Biochemist: The target is a DUF4348 domain-containing protein from Flavobacterium, possibly just one domain of it. Where does the binder, a nanobody, sit?

Structural biologist: Across strands, loops and short helices, including the target's C-terminal end. These complexes are modelled, so every structure and binding outcome is a prediction, not a measurement.

Biochemist: The target sequence is: MKKYFLMFFVLIASLSSASYAQNTKTTVEDFNIFFDKFNSDSKFQVSRVIFPLKYQVNNEDFELTDYTMSKDKYKVLTLNRKSDEKYLKRTLSIKKHKATLQQRGLDNGIYVDYIFELKDNKWFLKTWIDQST

The starting nanobody is: QVQLQESGGGLVQAGGSLRLSCTTSGLTISRVVLSWFRQAPGEEREFVGAILRPGGGTDYADSVKGRFTISRDNAKNTFYLQMNSLKTEDTAVYYCAASRLPSFRYVSDLDYWGQGTQVTVSS

Predicted starting complex, target first:
């Protein structure tokens, strides 16, 4: 009786620890809520960029070239303007730890992927890949 | 040390044509998007049109589409705005502006600005 009762308390404590870990995962920031604030609050956006910001742009031979940007050189982005959809198509793919926003020009050479990473239950802009012409 | 300078503004009658120039220094013009904006008295700067990096094409505001054409001369480090069929509503200060990013339709998208050139369209 006492031995089974002790094992039962250990099992309950283990389940409580698992429940705590599960509750921590349920506090994962929702990407759409993050993305709305990212695009509307410039201080929030800057706080959610990984600096130094690494990004890639095509060179004149259409080879991706690596660049970095310090925080003081960063220019605030707006990636959800509905009026831009007259000239480009946006496709958003949200996965467990990564989100990708593709921008593709309608009758123009825009071709950019913006890549977001989930880190410590919060979304960050990690990089972008600019293959525009 | 980036500089943009507009020129070619002036007085023109409605229905006429005018060509603006944007001369650049300190930029590799094949690596930027160049936009034209305009500002009438008491109004905000409004988008007129843009030329993307080579092969990327152009984009125009609905109010000027079919009348205005943007082009680039790499050898002269110069962009042009050809304005045809001008209307009195086209009267404004015209600005050129450039971005190293493929963002170009809003004032906040542009990194570098010219001083502006006045265009006046008389009836």
């Amino acid at each position: 009786m006492k031995k089974y009762f002790l094992m039962f308390f250990v099992l309950i404590a283990s389940l409580s620890s698992a429940s705590y870990a599960q509750n921590t995962k349920t506090t994962v920031e929702d990407f759409n809520i993050f993305f709305d604030k990212f695009n509307s609050d410039s201080k929030f956006q800057v706080s959610r960029v990984i600096f130094p910001l690494k990004y890639q742009v095509n060179n004149e031979d259409f080879e991706l070239t690596d660049y970095t940007m310090s925080k003081d050189k960063y220019k605030v982005l707006t990636l959800n303007r509905k009026s831009d959809e007259k000239y480009l198509k946006r496709t958003l793919s949200i996965k467990k730890h990564k989100a990708t926003l593709q921008q593709r020009g309608l009758d123009n050479g825009i071709y950019v992927d913006y890549i977001f990473e989930l880190k410590d239950n919060k979304w960050f802009l990690k990089t972008w890949i600019d293959q525009s012409t | 040390q980036v500089q943009l300078q507009e020129s070619g503004g002036g007085l023109v009658q409605a229905g006429g044509s005018l060509r603006l120039s944007c001369t650049t220094s300190g930029l590799t013009i094949s690596r930027v998007v160049l936009s034209w904006f305009r500002q009438a008295p008491g109004e905000e700067r409004e988008f007129v049109g843009a030329i993307l990096r080579p092969g990327g094409g152009t984009d125009y505001a609905d109010s000027v589409k079919g009348r205005f054409t943007i082009s680039r001369d790499n050898a002269k480090n110069t962009f042009y705005l050809q304005m045809n069929s001008l209307k009195t509503e086209d009267t404004a200060v015209y600005y050129c502006a450039a971005s190293r990013l493929p963002s170009f339709r809003y004032v906040s998208d542009l990194d570098y600005w010219g001083q502006g050139t006045q265009v006046t369209v008389s009836s």

Numbering runs sequentially along each chain, without an antibody scheme. The first design is Phe104Tyr in CDR3, where the phenylalanine only grazes target Ile110. Does the modelled complex tighten or loosen?

Structural biologist: It loosens, and the variant has no reliable pose. So faint a contact doesn't explain why an added hydroxyl costs anything. The start remains the current lead.

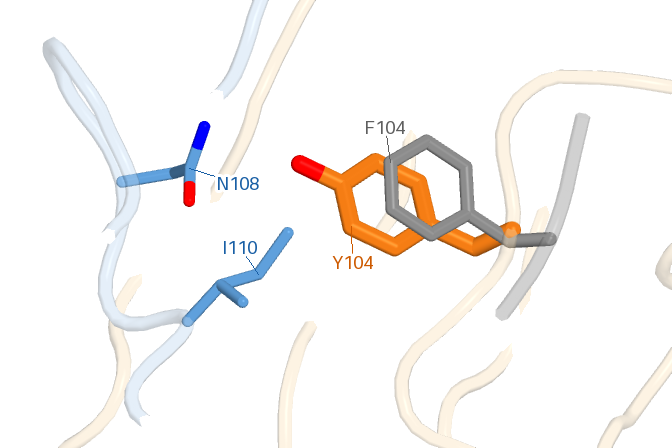
Phe104Tyr beside target Asn108 and Ile110, with the old side chain gray, the new one orange and target residues blue. Only one of the repeated predictions is pictured each time, with dashes for its possible hydrogen bonds; a bond that most other predictions lack is treated as absent in the text.

Biochemist: Next come Arg53Asn in CDR2 and Asp111Phe in CDR3. Arg53 forms a salt bridge with target Asp130 and rests on Thr133; Asp111 pairs with target Lys75. Is weaker binding predicted?

Structural biologist: Yes, weaker binding is predicted, with no clear placement. Both changes remove a charge partner, so either could be responsible.

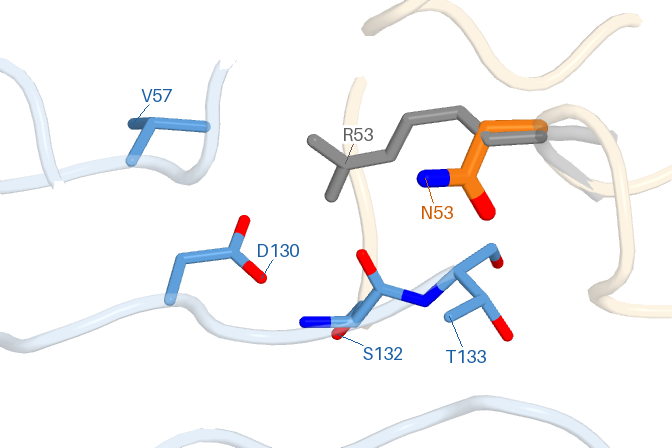
Arg53Asn, overlaid on the earlier pose, with target Val57, Asp130, Ser132 and Thr133.

Biochemist: Is Pro54Gln in CDR2 predicted to make it stick better? The proline just brushes target Thr133.

Structural biologist: Yes, predicted binding improves, making this the current lead. Glutamine touches Thr133 just as lightly, while binder Asp111 gains packing on target Lys75. The local contacts offer no explanation.

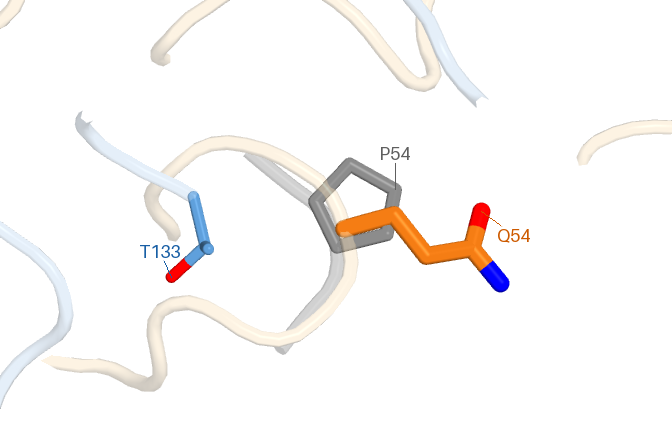
Pro54Gln near target Thr133.

Biochemist: Leu52 in CDR2 lies against target Asn108 and Ile110. What is the predicted effect of Leu52Pro?

Structural biologist: Negative. The pose becomes uncertain. Proline lacks leucine's reach and restricts the backbone, which probably spoils the fit against that target loop.

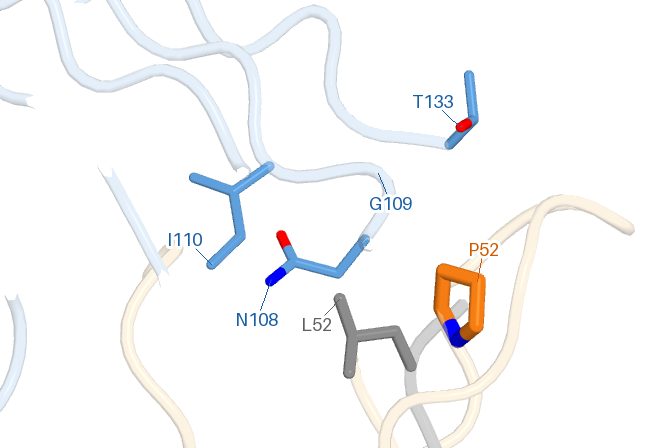
Leu52Pro with target Asn108, Gly109, Ile110 and Thr133.

Biochemist: Ser108 in CDR3 hydrogen-bonds through its backbone to target Lys75. Does Ser108Phe tighten or loosen the modelled complex?

Structural biologist: It loosens it greatly, leaving no dependable pose. A backbone bond needs no particular side chain, but a bulky ring may crowd the loop out of position.

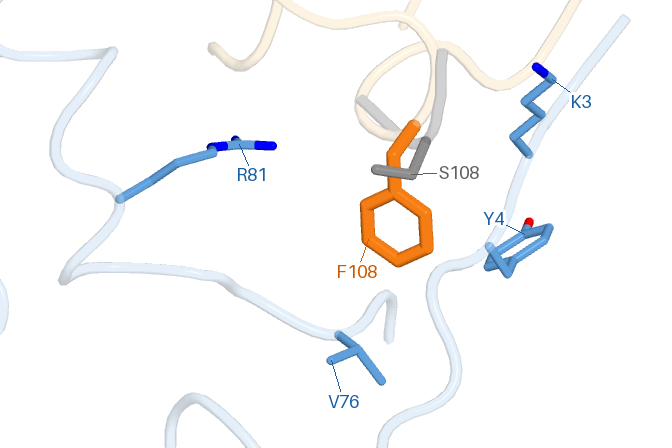
Ser108Phe with target Lys3, Tyr4, Val76 and Arg81.

Biochemist: Tyr106 in CDR3 packs against target Arg81 and hydrogen-bonds to Ser83. Is Tyr106His expected to bind less well?

Structural biologist: No, better binding is expected, and it becomes the current lead. Histidine keeps both interactions. A shorter polar side chain may simply fit this spot more comfortably.

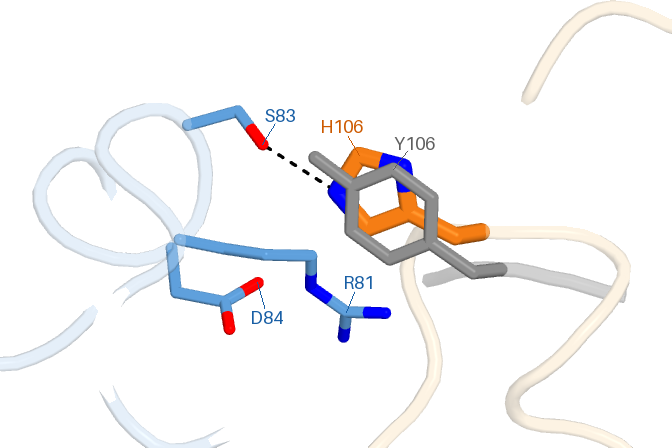
Tyr106His with target Arg81, Ser83 and Asp84.

Biochemist: Now Phe104Tyr with His106Tyr. Phe104 currently rests on target Tyr87, and His106 engages target Arg81 and Ser83. Does the pair improve predicted binding?

Structural biologist: No, predicted binding is much worse, and the placement is unreliable. Tyrosine has already been the poorer option at each position separately, so both may contribute.

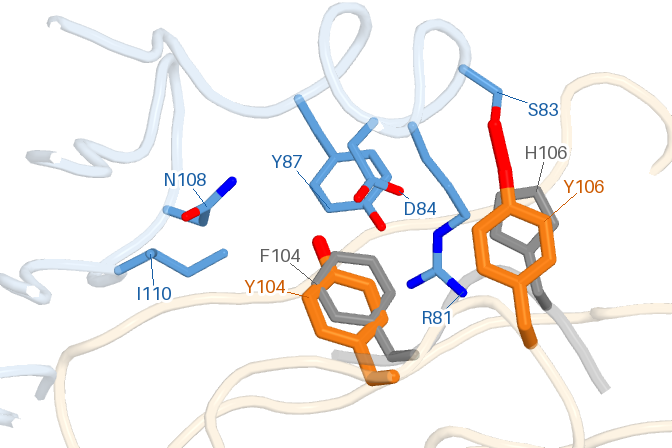
His106Tyr and Phe104Tyr with target Arg81, Ser83, Asp84, Tyr87, Asn108 and Ile110.

Biochemist: Take Arg53Leu, Gly56Ile and Ser103Asp together. Arg53 pairs with target Asp130, Gly56 in CDR2 bonds backbone to backbone with target Gly109, and Ser103 in CDR3 hydrogen-bonds to target Arg81. The predicted effect?

Structural biologist: Strongly negative, with no settled pose. Leucine cannot form the salt bridge, and branched isoleucine may strain a turn that suits glycine, but the three changes can't be separated.

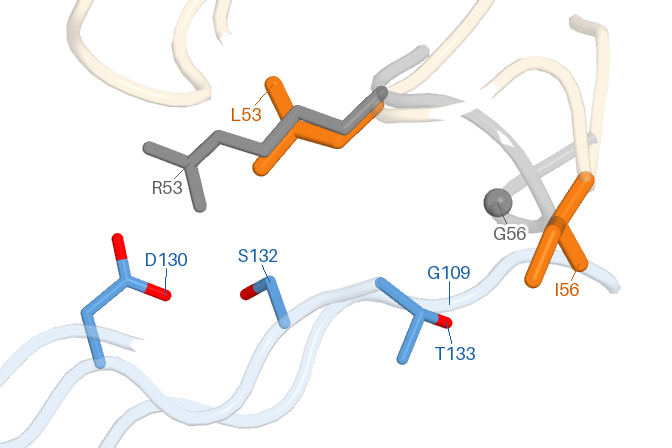
Arg53Leu and Gly56Ile, overlaid on the earlier pose, with target Gly109, Asp130, Ser132 and Thr133.

Biochemist: What about Arg53Ala, Asp59Glu and Phe104Ala? Arg53 has its bridge to target Asp130, Asp59 in CDR2 skims target Tyr87, and Phe104 packs on that same tyrosine. Is the modelled complex tighter or looser?

Structural biologist: Far looser in the model, which cannot place it with confidence. The alanines strip away a charge pair and an aromatic contact, plausibly the larger losses, though no change is isolated.

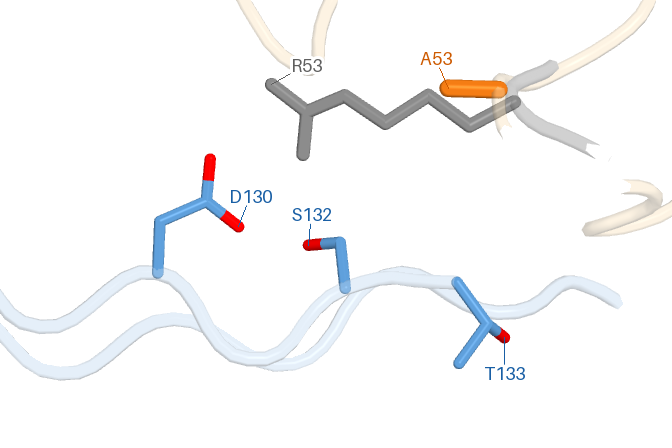
Arg53Ala, overlaid on the earlier pose, with target Asp130, Ser132 and Thr133.

Biochemist: Next are Val33Ile in CDR1 and Gln54Pro. Val33 has no consistent target contact, and Gln54 grazes target Phe62 and Thr133. Do the predictions point to weaker binding?

Structural biologist: No, stronger binding is predicted, and both changes enter the current lead. Ile33 stays off the target and Pro54 grazes the same residues. Elsewhere, binder Ser30 gains a hydrogen bond to target Glu60, and the backbones of binder Arg53 and Gly56 bond to target Thr133. Since proline earlier lost to glutamine, Ile33 may be helping indirectly, but it isn't tested alone.

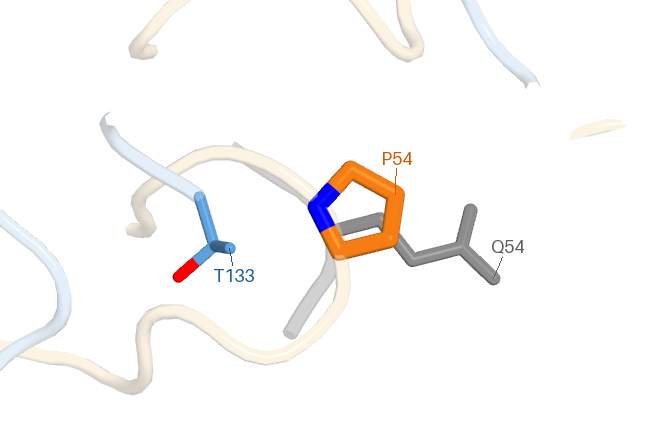
Gln54Pro near target Thr133.

Biochemist: Consider Leu52Trp, Arg53Ile and Phe104Arg. On the target, Leu52 covers Asn108 and Gly109, Arg53 holds Asp130, Ser132 and Thr133, and Phe104 lies against Tyr87 and Ile110. Is this expected to stick better?

Structural biologist: No, it is predicted to bind far worse, with no trustworthy pose. Added bulk, a lost salt bridge and a charge in place of a nonpolar ring are all possible causes.

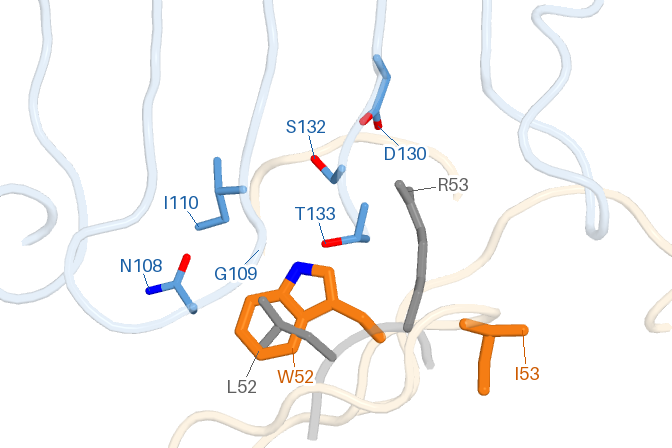
Leu52Trp and Arg53Ile with target Asn108, Gly109, Ile110, Asp130, Ser132 and Thr133.

Biochemist: And Pro54Ala with His106Tyr? Pro54 lightly touches target Phe62 and Thr133, while His106 still meets target Arg81 and Ser83. What is the computed effect?

Structural biologist: Strongly negative. Tyr106 keeps histidine's contacts, Ala54 brushes only Thr133, and binder Gly56 loses its backbone bond to that residue. This fits the earlier preference for histidine, although a shifted CDR2 could also matter.

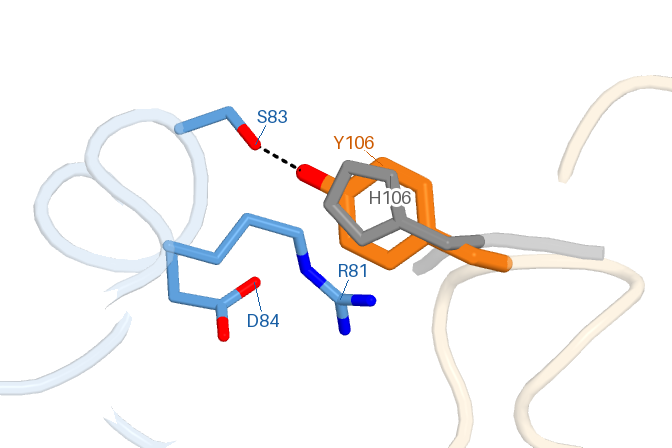
His106Tyr with target Arg81, Ser83 and Asp84.

Biochemist: Arg31 in CDR1 hydrogen-bonds to target Tyr67 and the backbone of Asn58. Does Arg31His tighten or loosen the modelled complex?

Structural biologist: It loosens it substantially. Histidine only skims target Asn59 and Glu60, and new packing of binder Ser30 on Glu60 doesn't compensate. Arginine's length and multiple donors are probably needed to reach its partners.

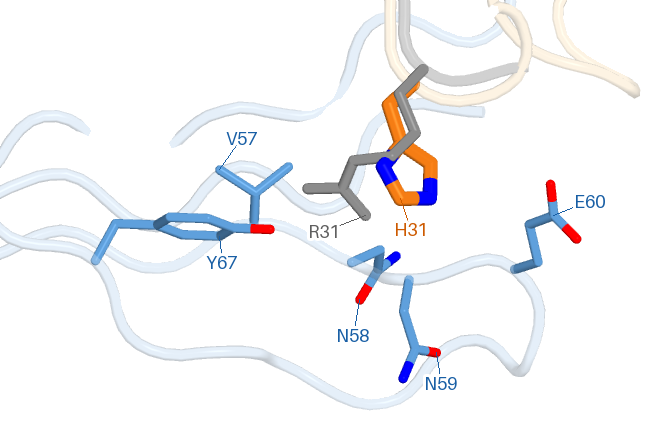
Arg31His with target Val57, Asn58, Asn59, Glu60 and Tyr67.

Biochemist: Now Phe104Tyr, His106Asp and Leu110Phe, all in CDR3. Phe104 packs on target Tyr87 and Ile110, His106 engages target Arg81 and Ser83, and Leu110's backbone bonds to target Lys75. Is weaker binding predicted here?

Structural biologist: No, comparable binding is expected, so the current lead stays. Tyr104 keeps the packing and adds a backbone bond to Tyr87, Asp106 forms a salt bridge with Arg81, and binder Asp111 packs on Lys75. However, Phe110 makes no lasting contact, binder Ser30 and Asp109 lose their hydrogen bonds to Glu60 and Lys75, and Asp109 sits near the like-charged target Asp84. Gains and losses may cancel.

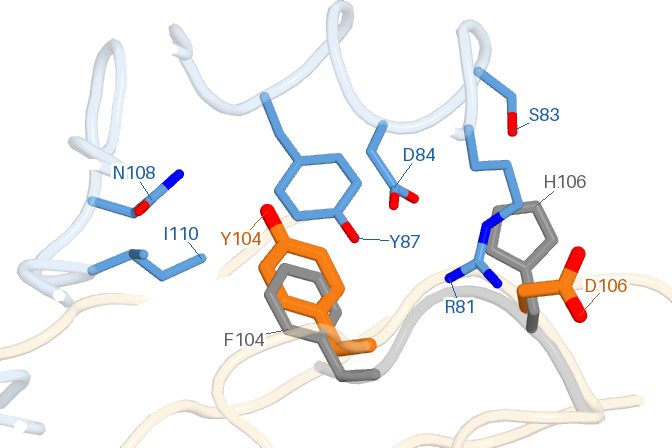
Phe104Tyr and His106Asp with target Arg81, Ser83, Asp84, Tyr87, Asn108 and Ile110.

Biochemist: Does Leu52Ser improve predicted binding? The leucine rests on target Asn108 and Gly109.

Structural biologist: No, predicted binding falls sharply. Serine only grazes target Thr133. Binder Arg53 loses its packing and backbone bond there, and Gly56 loses its bond to target Gly109. Added packing on target Val57, Tyr67 and Leu77 doesn't rescue it. Leucine's nonpolar bulk seems to hold CDR2 in register.

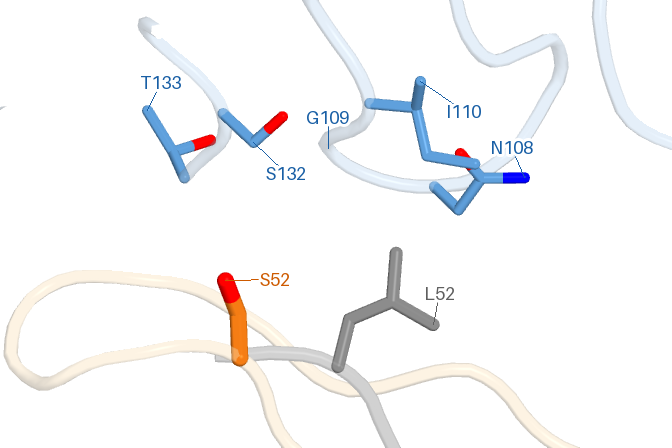
Leu52Ser with target Asn108, Gly109, Ile110, Ser132 and Thr133.

Biochemist: Gly57 in CDR2 has no regular contact with the target. What is the predicted effect of Gly57Ser?

Structural biologist: Positive, so it joins the current lead. Serine hydrogen-bonds to the backbones of target Gly109 and Thr133, and its own backbone also bonds to Thr133. Binder Pro54 now packs on target Asn58, Asn59 and Phe62, though Leu52 gives up Asn108 and Arg53 gives up Thr133. The small hydroxyl probably ties the loop to exposed target backbone.

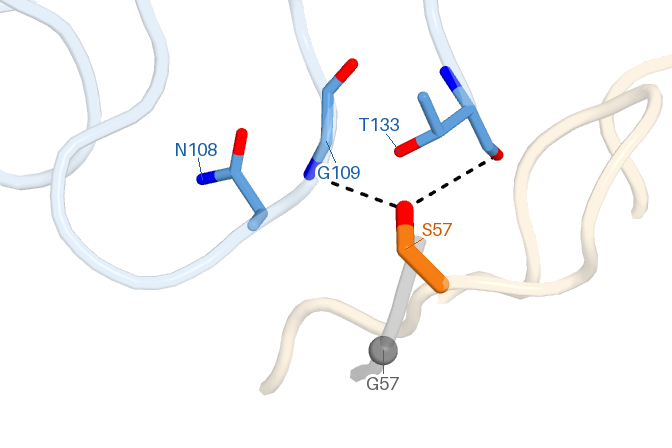
Gly57Ser with target Asn108, Gly109 and Thr133.

Biochemist: Take Pro102Ala, Phe104Tyr and Asp109Glu in CDR3. Pro102 packs on target Val112 and Asp130, Phe104 on target Ile110, and Asp109 pairs with target Arg81. Does the modelled complex tighten or loosen?

Structural biologist: It tightens, and all three carry forward. Ala102 lightly touches target Ile110, Val112, Asp130 and Ser132, and Tyr104 keeps its packing. Glu109 retains the salt bridge but lies near target Asp84, while binder Leu101 loses packing on target Lys75. These contacts don't account for the gain, and no single change can be credited.

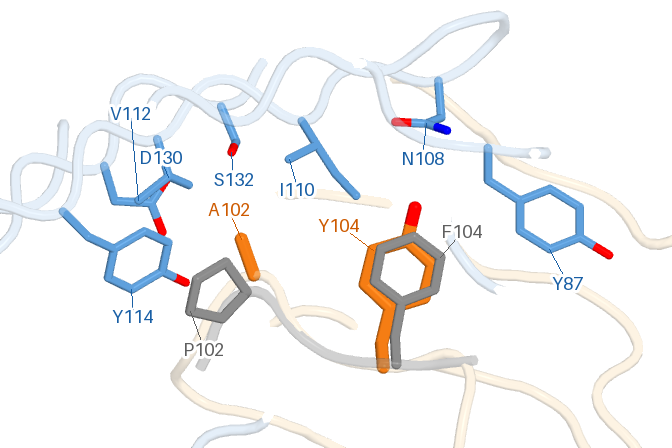
Pro102Ala and Phe104Tyr with target Tyr87, Asn108, Ile110, Val112, Tyr114, Asp130 and Ser132.

Biochemist: Which design is best overall?

Structural biologist: That one. It carries Val33Ile, Gly57Ser, Pro102Ala, Phe104Tyr, Tyr106His and Asp109Glu, with proline restored at position 54. It is predicted to bind far better than the start, with a confidently modelled interface.

Its sequence is: QVQLQESGGGLVQAGGSLRLSCTTSGLTISRVILSWFRQAPGEEREFVGAILRPGGSTDYADSVKGRFTISRDNAKNTFYLQMNSLKTEDTAVYYCAASRLASYRHVSELDYWGQGTQVTVSS

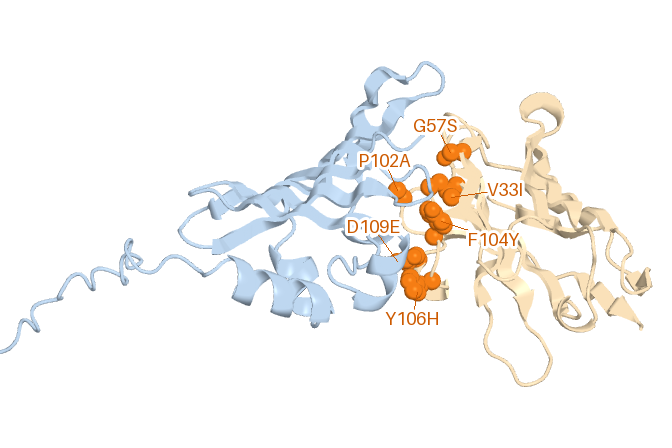
The final complex, with the target pale blue, the binder pale orange and side chains that differ from the start as orange spheres.

Biochemist: So what does this target want from a binder?

Structural biologist: The predictions favor charge partners spread across the site: binder Arg31, beside Ser30, for target Glu60, Arg53 for target Asp130, and an acid at 109 for target Arg81. In CDR2 they favor leucine at 52 against target Gly109 and Ile110, and a compact Gly55, Gly56 and Ser57 stretch bonding to the backbone of target Thr133.

In CDR3, binder Leu101 packs on target Trp128, Arg105 on Tyr87, and Leu110 and Asp111 meet Lys75. Position 106 favors histidine over tyrosine beside target Arg81 and Asp84, with aspartate tolerated in one combination. Position 104 seems to suit an aromatic ring against target Ile110, though tyrosine's value there depends on the surrounding changes.

The predictions argue against histidine at 31, proline or serine at 52, and phenylalanine at 108. Replacing Arg53 also looks risky: every design without it fares worse, although each carries other changes too.